Antibody Fv designs against nicotinate ribosyltransferase

The target is nicotinate ribosyltransferase, or possibly one domain of it: MSDQVFIGHDYFNAWYVDGALKESAKPDYLNIETLMTVFPDADVYWMDDDMYDELLNGDDYPVDLRDVPLDRMRKIQ

The site spans loops, helices and strands. It mixes acidic residues (D10, D28, E33, D49) with aromatic and nonpolar ones (Y11, P27, W46, I76) and the basic K26 and R74.

The starting antibody Fv is: VH: QVQLQQSGAELMKPGASVKISCKATGYIYDDEVFAWVKQRPGHGLEWIGEINPDDGETNYNEKFKGKATFTADTSSNTAYMQLSSLTSEDSAVYYCARGPKSIYHLKYWGQGTTLTVSS VL: DIQMTQTTSSLSASLGDRVTISCRASQDVSIYLNWYQQKPDGTVKLLIYYSLLLKSGVPSRFSGSGSGTDYSLTISNLEQEDIATYFCQQGRSTPYTFGGGTKLEIK

Co-folded model of the target and the binder:
């Protein structure tokens, strides 16, 4: 049984499994609605533009979920 | 901060064509669209369609196919909507707006352009 | 086409009130539901997207809820600047239709 965490943003989403980045992609290729349907018990967080710019600064999502400041994000599931 | 500046009000005769511009300034993300919205008094808001300025891809509300034509100039970050064969039904305020393509919402709105079509 | 219905076209309330504005879709829009504010001068701003997410800079007295076909916008502690017309919009499929609007007035 794997822990699933999804990070959503307008332009770039992430999927973490057991605290490790499994996939990051544009919403067309990694759709949050689809993930919420397949994994109804997963935690889903949303990142606004200010946080997105601050966290990524043009880079990919962190490989380790512990480097994502989830406590500063809106939890939507 | 993103700002959208639309061209000024237009007074037109039936049968003419008009072109409304919408210039975006400020930071702009990839995979955004320019959308166009019509508002007639008492009729609320109608989505006309959108253009992706990066590749020119367009989506039109079927109601406005043949009426509205979208273009964009990526060098000036400006979108255009042309309305053809004008009638009194085209008298309205027209908004441009901008937002993400995939998770559709219109984050930024222009000030609106009033079009009056009078015989 | 998905039709968006705001049954209440006009709503009167007093300063400090809690107000709820409803929006119904003709089919499931699966949280792709946005709320916009249009001030009397015609200025339009996004308030809420994805049914419940506040756009940056929107006061926390605004909140969104709902799922499937039924959605609501709630304004707590109504302020004078909240006098406006509120529109929902579905972002699920083209054409991205709007509700008819709900005009909020002061008693």
């Amino acid at each position: 049984m794997s822990d699933q965490v999804f990070i959503g943003h307008d332009y770039f989403n992430a999927w973490y499994v057991d605290g490790a980045l499994k996939e990051s992609a544009k919403p067309d290729y990694l759709n949050i609605e689809t993930l919420m349907t397949v994994f109804p018990d997963a935690d889903v967080y949303w990142m606004d533009d200010d946080m997105y710019d601050e966290l990524l600064n043009g880079d990919d999502y962190p490989v380790d979920l512990r480097d994502v400041p989830l406590d500063r994000m809106r939890k939507i599931q | 901060q993103v700002q959208l500046q639309q061209s000024g009000a237009e007074l037109m005769k039936p049968g003419a064509s008009v072109k409304i511009s919408c210039k975006a300034t400020g930071y702009i993300y990839d995979d955004e669209v320019f959308a166009w919205v019509k508002q007639r008094p008492g009729h609320g808001l109608e989505w006309i369609g959108e253009i992706n300025p990066d590749d020119g891809e367009t989506n039109y509300n079927e109601k406005f196919k043949g009426k509205a034509t979208f273009t964009a100039d990526t060098s000036s970050n400006t979108a255009y909507m042309q309305l053809s064969s004008l009638t009194s039904e085209d008298s309205a305020v027209y908004y441009c707006a901008r937002g993400p393509k995939s998770i559709y919402h219109l984050k930024y709105w222009g000030q609106g352009t009033t079009l009056t079509v009078s015989s | 086409d998905i039709q968006m219905t705001q049954t209440t076209s006009s709503l009167s309330a007093s300063l400090g009130d809690r107000v709820t504005i409803s929006c119904r879709a003709s089919q499931d829009v699966s949280i792709y539901l946005n709320w916009y504010q249009q001030k009397p001068d015609g200025t339009v701003k996004l308030l809420i997207y994805y049914s419940l997410l506040l756009k940056s800079g929107v006061p926390s007295r605004f909140s969104g809820s709902g799922s499937g076909t039924d959605y609501s916008l709630t304004i707590s502690n109504l302020e004078q600047e909240d006098i406006a017309t509120y529109f929902c919009q579905q972002g699920r499929s083209t054409p991205y239709t709007f509700g008819g609007g709900t005009k909020l007035e002061i008693k």

Binder residues carry H: for the heavy chain or L: for the light, and target residues have no prefix. Numbering is sequential along each chain. All structures are computed models, and all outcomes are predictions from them, not measurements.

1. H- and L-chain residues both reach the starting interface, where L:Y32 in CDR-L1 packs against E33 and hydrogen-bonds to it, and L:S56 in CDR-L2 grazes D50. Rate L:Y32F+L:S56A: helps, hurts, or neutral? It hurts predicted binding, and no reliable pose emerges. Both replacements remove a hydroxyl, and losing the one bonded to E33 may be the cost.

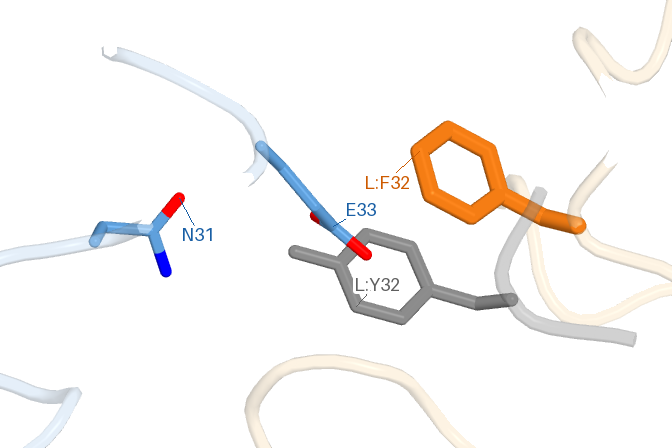
L:Y32F near N31 and E33, with the old side chain gray, the new one orange and target residues blue. Dashes in these pictures mark polar contacts in a single prediction; the description keeps to bonds found in a majority of the models.

2. H:Y29 in CDR-H1 lies against Y11, D49 and Y52 and hydrogen-bonds to D53, while H:Y108 in CDR-H3 brushes D49. In what direction, if any, would H:Y29F+H:Y108L move binding? Predicted binding stays about put, so the starting design remains the current lead. Neither new residue keeps a steady contact, but new salt bridges, H:D30 to K26 and H:K101 to D28, may compensate.

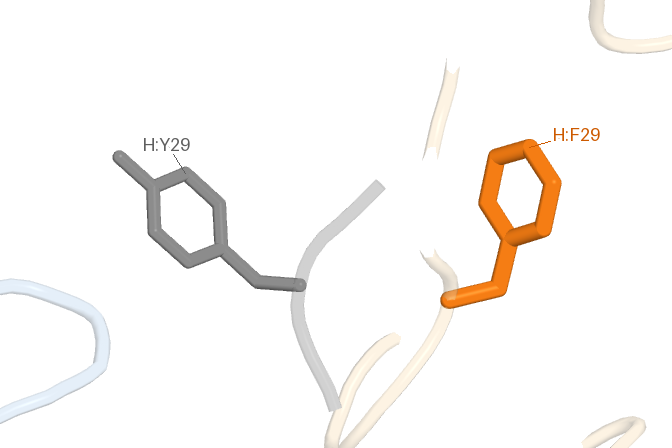
H:Y29F, with the old binder laid onto the new pose and no target residue close enough to draw.

3. In CDR-H3, H:S102 touches P27 and hydrogen-bonds to D28, while H:K107 salt-bridges D10 and D49 and hydrogen-bonds to Y11. Verdict on H:S102F+H:K107Y? Strongly detrimental in the prediction, with the pose uncertain. Tyrosine cannot supply lysine's charge between two carboxylates, a plausible cause that this pair does not isolate.

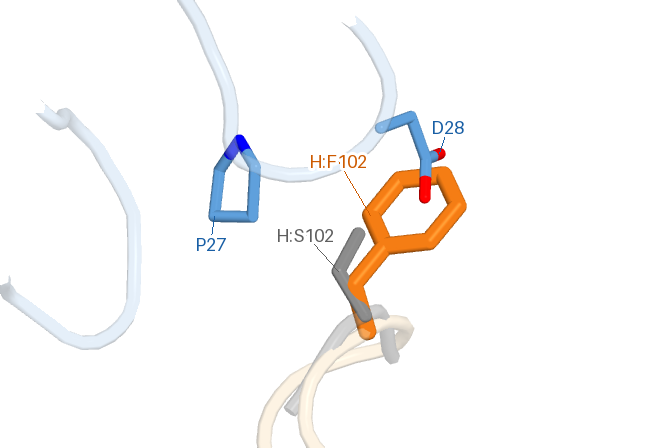
H:S102F near P27 and D28, with the variant laid onto the earlier pose.

4. Framework residue L:Y49 packs against and hydrogen-bonds to W46, as L:Y32 does with E33. Hypothetically, would L:Y32F+L:Y49L make binding worse or better? Worse, as modelled. The new contacts cannot be trusted, but neither side chain can hydrogen-bond, and leucine may cover W46 less well than a ring.

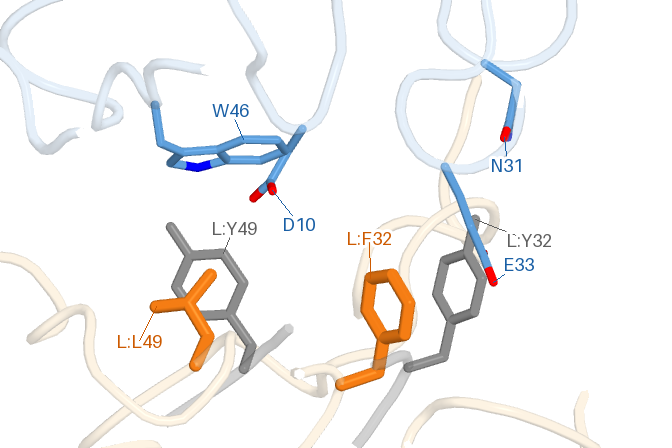
L:Y32F+L:Y49L with D10, N31, E33 and W46.

5. H:Y29 meets Y11, D49, Y52 and D53, whereas H:K101 in CDR-H3 has no steady partner. Does H:Y29F+H:K101L make this a better binder? No, it is predicted to be a worse one, with no dependable pose. Design 2 tolerates H:Y29F, so the leucine or the combination may be responsible.

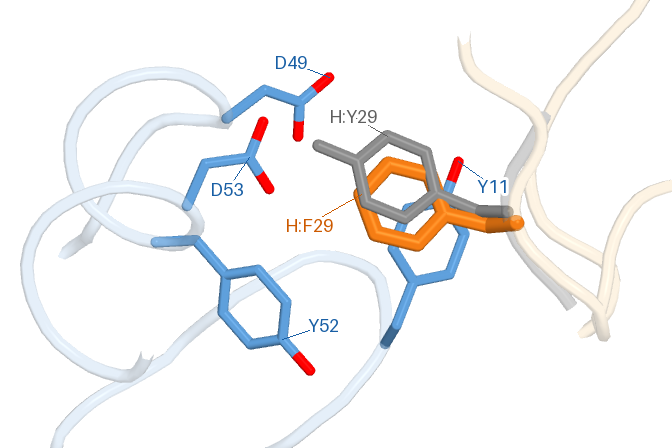
H:Y29F with Y11, D49, Y52 and D53.

6. H:K107 engages D10, Y11 and D49, and L:Y49 engages W46. Does H:K107R+L:Y49V impair binding? Yes, predicted binding is impaired, and the pose is unresolved. Arginine keeps the charge, so its different shape, the loss of the ring against W46, or both may matter.

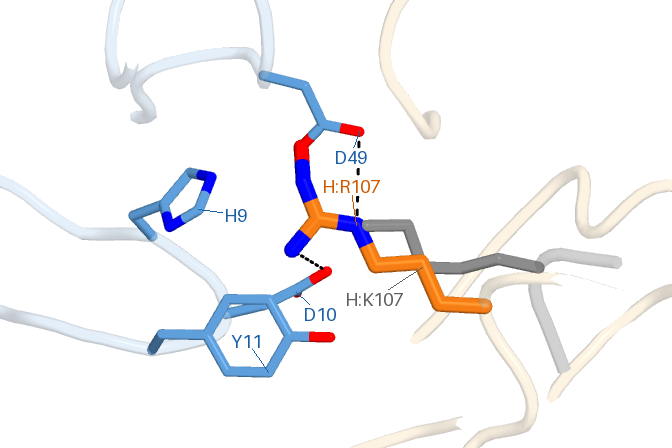
H:K107R with H9, D10, Y11 and D49.

7. The current lead still has H:K107 between D10 and D49 and L:Y49 against W46. Rate H:K107N+L:Y49N: helps, hurts, or neutral? It hurts, according to the model, which cannot place the binder reliably. Short, neutral asparagines probably replace neither the salt bridges nor the aromatic packing.

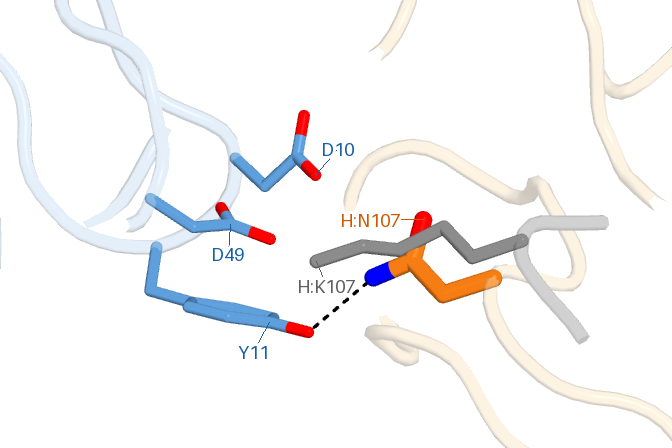
H:K107N with D10, Y11 and D49.

8. H:S102 contacts P27 and D28, and its neighbour H:I103 rests on P27 and W46. In what direction, if any, would H:S102F+H:I103V move binding? Upward in the prediction, and this becomes the current lead. H:F102 gives up the hydrogen bond but packs against P27 and D28, while H:V103 keeps both partners and adds D10. Broader packing may explain the gain, which also points to H:K107Y as the likelier problem in design 3.

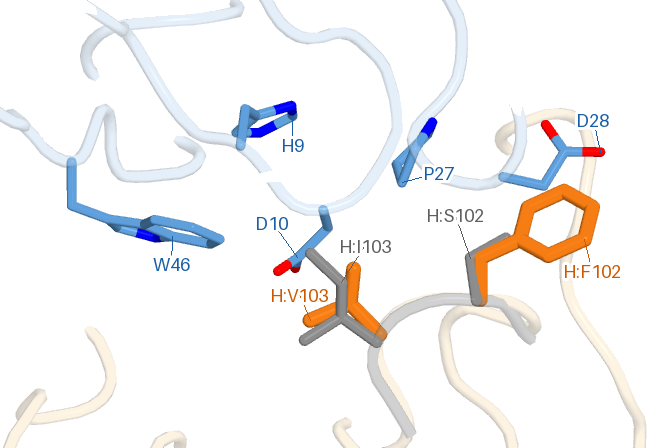
H:S102F+H:I103V with H9, D10, P27, D28 and W46.

9. L:G91 and L:T94 in CDR-L3 make no lasting target contact. Verdict on L:G91S+L:T94L? Beneficial, as computed, and both are carried forward. Neither new residue holds the target. Elsewhere L:I31 gains packing on E33, while the hydrogen bond of L:Y32 and some packing on Y52 and R74 disappear. These contacts do not explain the gain, which may be indirect.

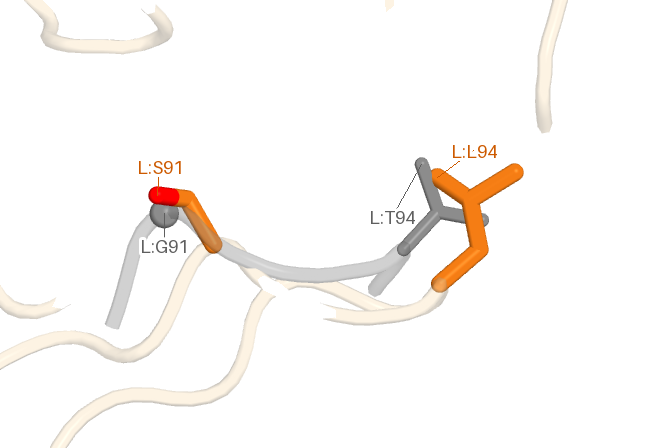
L:G91S+L:T94L, with no target residue close enough to draw.

10. H:E32 in CDR-H1 packs against and hydrogen-bonds to Y11. L:L52 in CDR-L2 touches I76 and bonds to R74 through its backbone. Would H:E32I+L:L52W make binding worse or better? Worse, in the model. The new residues still pack against Y11 and I76, but Y11 loses its hydrogen bonds to both H:E32 and H:K107, suggesting that it favors polar partners.

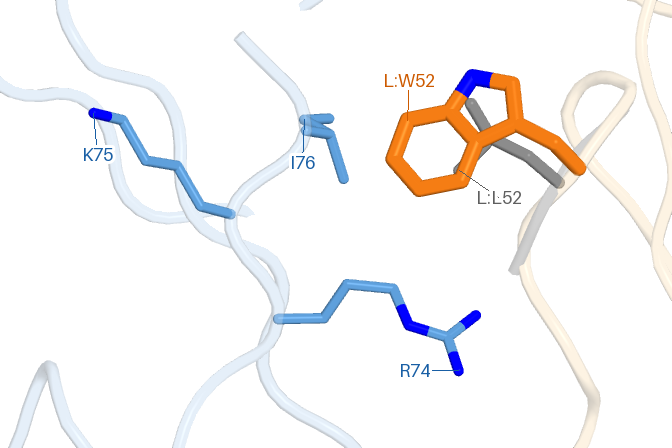
L:L52W with R74, K75 and I76.

11. H:E32 bonds to Y11, and L:I31 in CDR-L1 leans on E33. Does H:E32H+L:I31L make this a better binder? No, a far worse one by prediction. H:H32 only skims D10, and L:L31 has no steady contact. H:P100 also loses Y11, so a loosened hold on that tyrosine is a likely contributor.

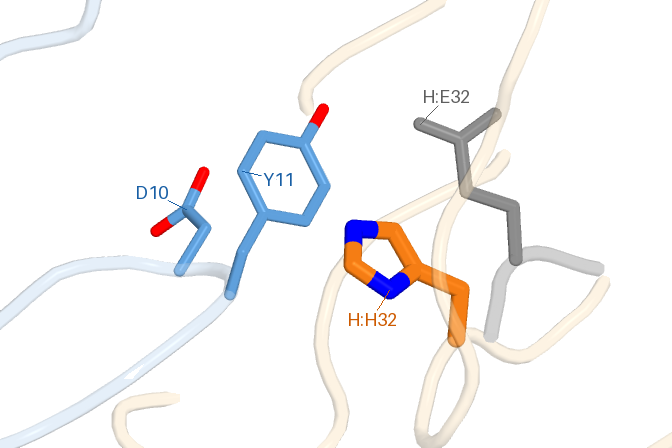
H:E32H with D10 and Y11.

12. In CDR-H3, H:V103 touches D10, P27 and W46, and H:H105 packs against and hydrogen-bonds to D10. Does H:V103M+H:H105Y impair binding? Yes, predicted binding is severely impaired. Yet H:M103 keeps P27 and W46, and H:Y105 keeps both interactions with D10. The contacts hardly explain so large a drop, though two bigger side chains may crowd the loop.

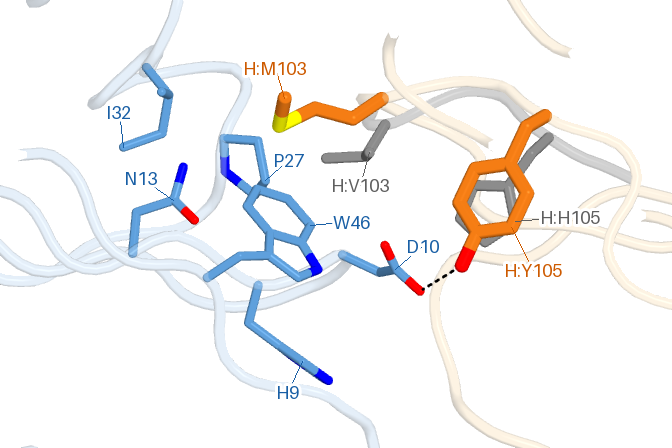
H:V103M+H:H105Y with target residues including D10, P27 and W46.

13. H:F102 covers P27 and D28, and L:Y49 holds W46. Rate H:F102I+L:Y49N: helps, hurts, or neutral? It hurts modelled binding. H:I102 keeps both partners, but L:N49 loses W46. That loss seems the likelier cause, consistent with the other designs that replace L:Y49.

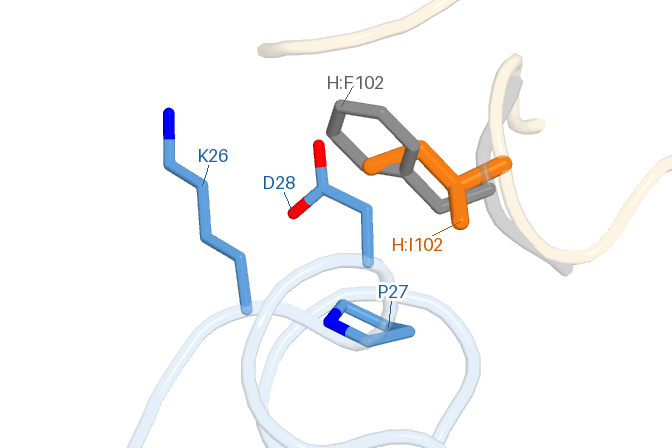
H:F102I with K26, P27 and D28.

14. H:P100 in CDR-H3 sits against D10 and Y11, and L:Y32 against E33. In what direction, if any, would H:P100W+L:Y32H move binding? Sharply downward in the prediction, with no trustworthy pose. Exchanging compact, rigid proline for bulky tryptophan may disrupt the loop, although the histidine could share the blame.

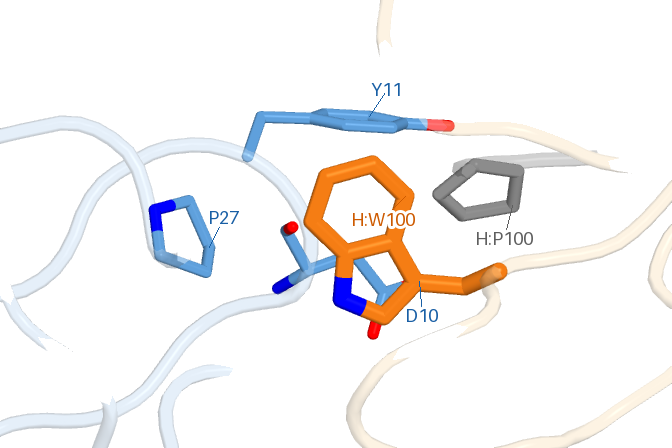
H:P100W with D10, Y11 and P27.

15. H:D31 in CDR-H1 salt-bridges K26, and H:V103 touches D10, P27 and W46. Verdict on H:D31N+H:V103Y? Detrimental, as computed. H:Y103 adds packing on I32 and E33 and hydrogen bonds to N13 and the I32 backbone, but H:N31 makes only glancing contacts. Losing its salt bridge, along with some light-chain contacts to E33, may outweigh the additions.

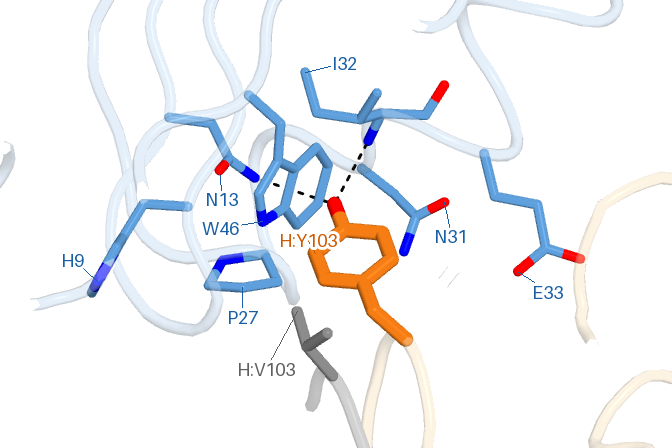
H:V103Y with target residues including N13, P27, I32, E33 and W46.

16. H:Y29 now touches Y11 and hydrogen-bonds to D53, while H:F102 covers P27 and D28. Hypothetically, would H:Y29I+H:F102R make binding worse or better? Far worse, by prediction. H:I29 keeps only Y11, and H:R102 keeps P27 and salt-bridges D28. However, the bridge from H:D31 to K26 breaks and CDR-H3 loses some packing on D10 and Y11, so the new charge pair may come at the expense of overall fit.

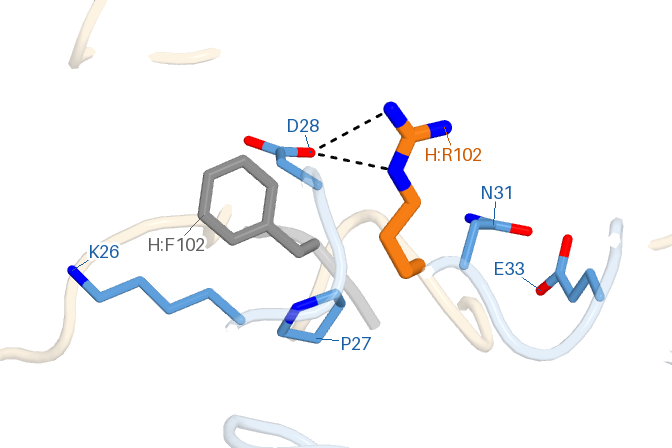
H:F102R with K26, P27, D28, N31 and E33.

17. H:V103 meets D10, P27 and W46, and L:I31 meets E33. Does H:V103I+L:I31N make this a better binder? Yes, it is predicted to, and it becomes the current lead. The pose shifts: the restored H:I103 packs against E33 and W46, and L:N31 has no steady partner. H:D30 takes over the K26 salt bridge from H:D31, and L:Y50 gains I76. The new fit may be what helps, despite leaving H:D31 near the like-charged D28.

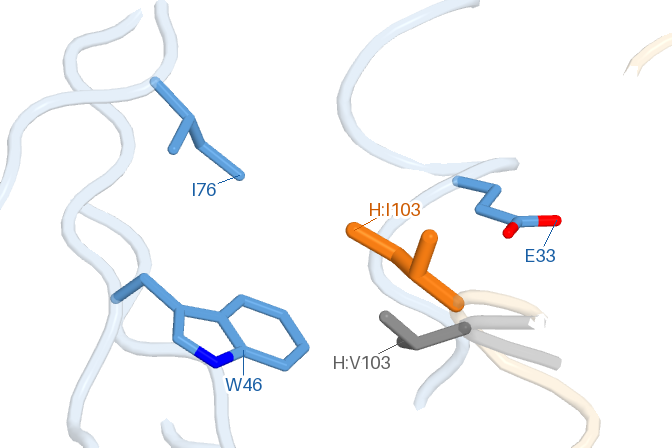
H:V103I with E33, W46 and I76, the old binder laid onto the new pose.

18. H:D31 now lies against D28, and H:K101 just reaches E33. Does H:D31N+H:K101P impair binding? No, predicted binding is left about intact, and the current lead stands. Both new residues touch the target only lightly, and H:F102 regains D28. Removing the like-charge pairing brings no evident net benefit in this combination.

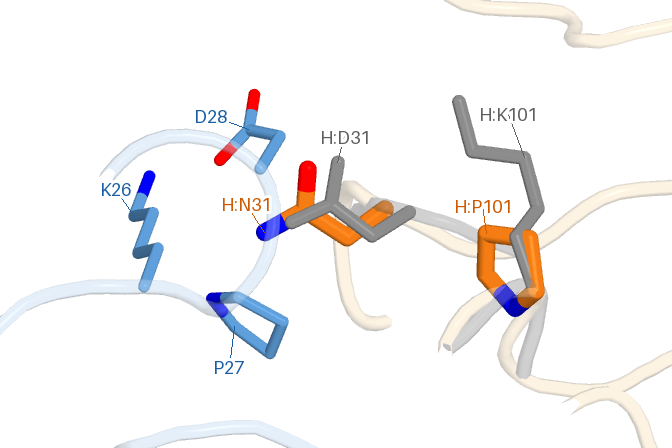
H:D31N+H:K101P with K26, P27 and D28.

The best is design 17, which carries H:S102F+L:I31N+L:G91S+L:T94L. It is predicted to bind far better than the start, with a confidently modelled interface: VH: QVQLQQSGAELMKPGASVKISCKATGYIYDDEVFAWVKQRPGHGLEWIGEINPDDGETNYNEKFKGKATFTADTSSNTAYMQLSSLTSEDSAVYYCARGPKFIYHLKYWGQGTTLTVSS VL: DIQMTQTTSSLSASLGDRVTISCRASQDVSNYLNWYQQKPDGTVKLLIYYSLLLKSGVPSRFSGSGSGTDYSLTISNLEQEDIATYFCQQSRSLPYTFGGGTKLEIK

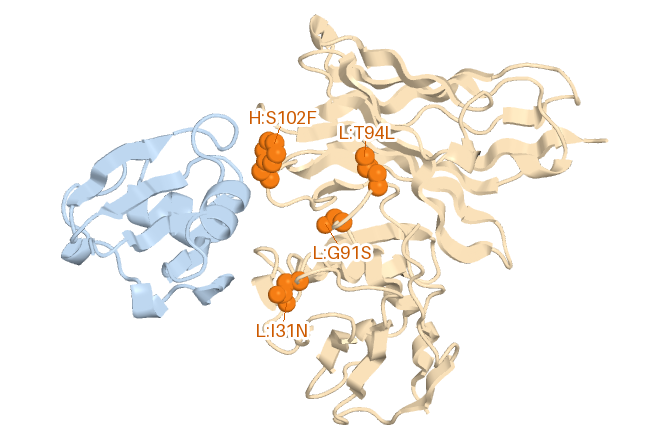
The final complex, with the target pale blue, the binder pale orange and side chains that differ from the start as orange spheres.

Because replacements come in pairs, lessons about single positions are inferences. Around D10, Y11 and D49, the predictions favor positively charged H:K107, compact H:P100, and hydrogen bonds from H:E32 and H:H105. Over P27 and W46 they favor aromatic H:F102 and L:Y49, with isoleucine or valine at H:103. L:Y32 covers E33, a CDR-H1 aspartate pairs with K26, and L:Y50, L:L52 and L:L53 pack along R74 and I76. The pair L:S91 and L:L94 is favored without steady target contact.

The predictions disfavor designs that replace H:K107, H:E32 or L:Y49, or that put much bulkier residues at H:100, H:103 or H:105. An added salt bridge or a longer list of contacts does not by itself improve predicted binding.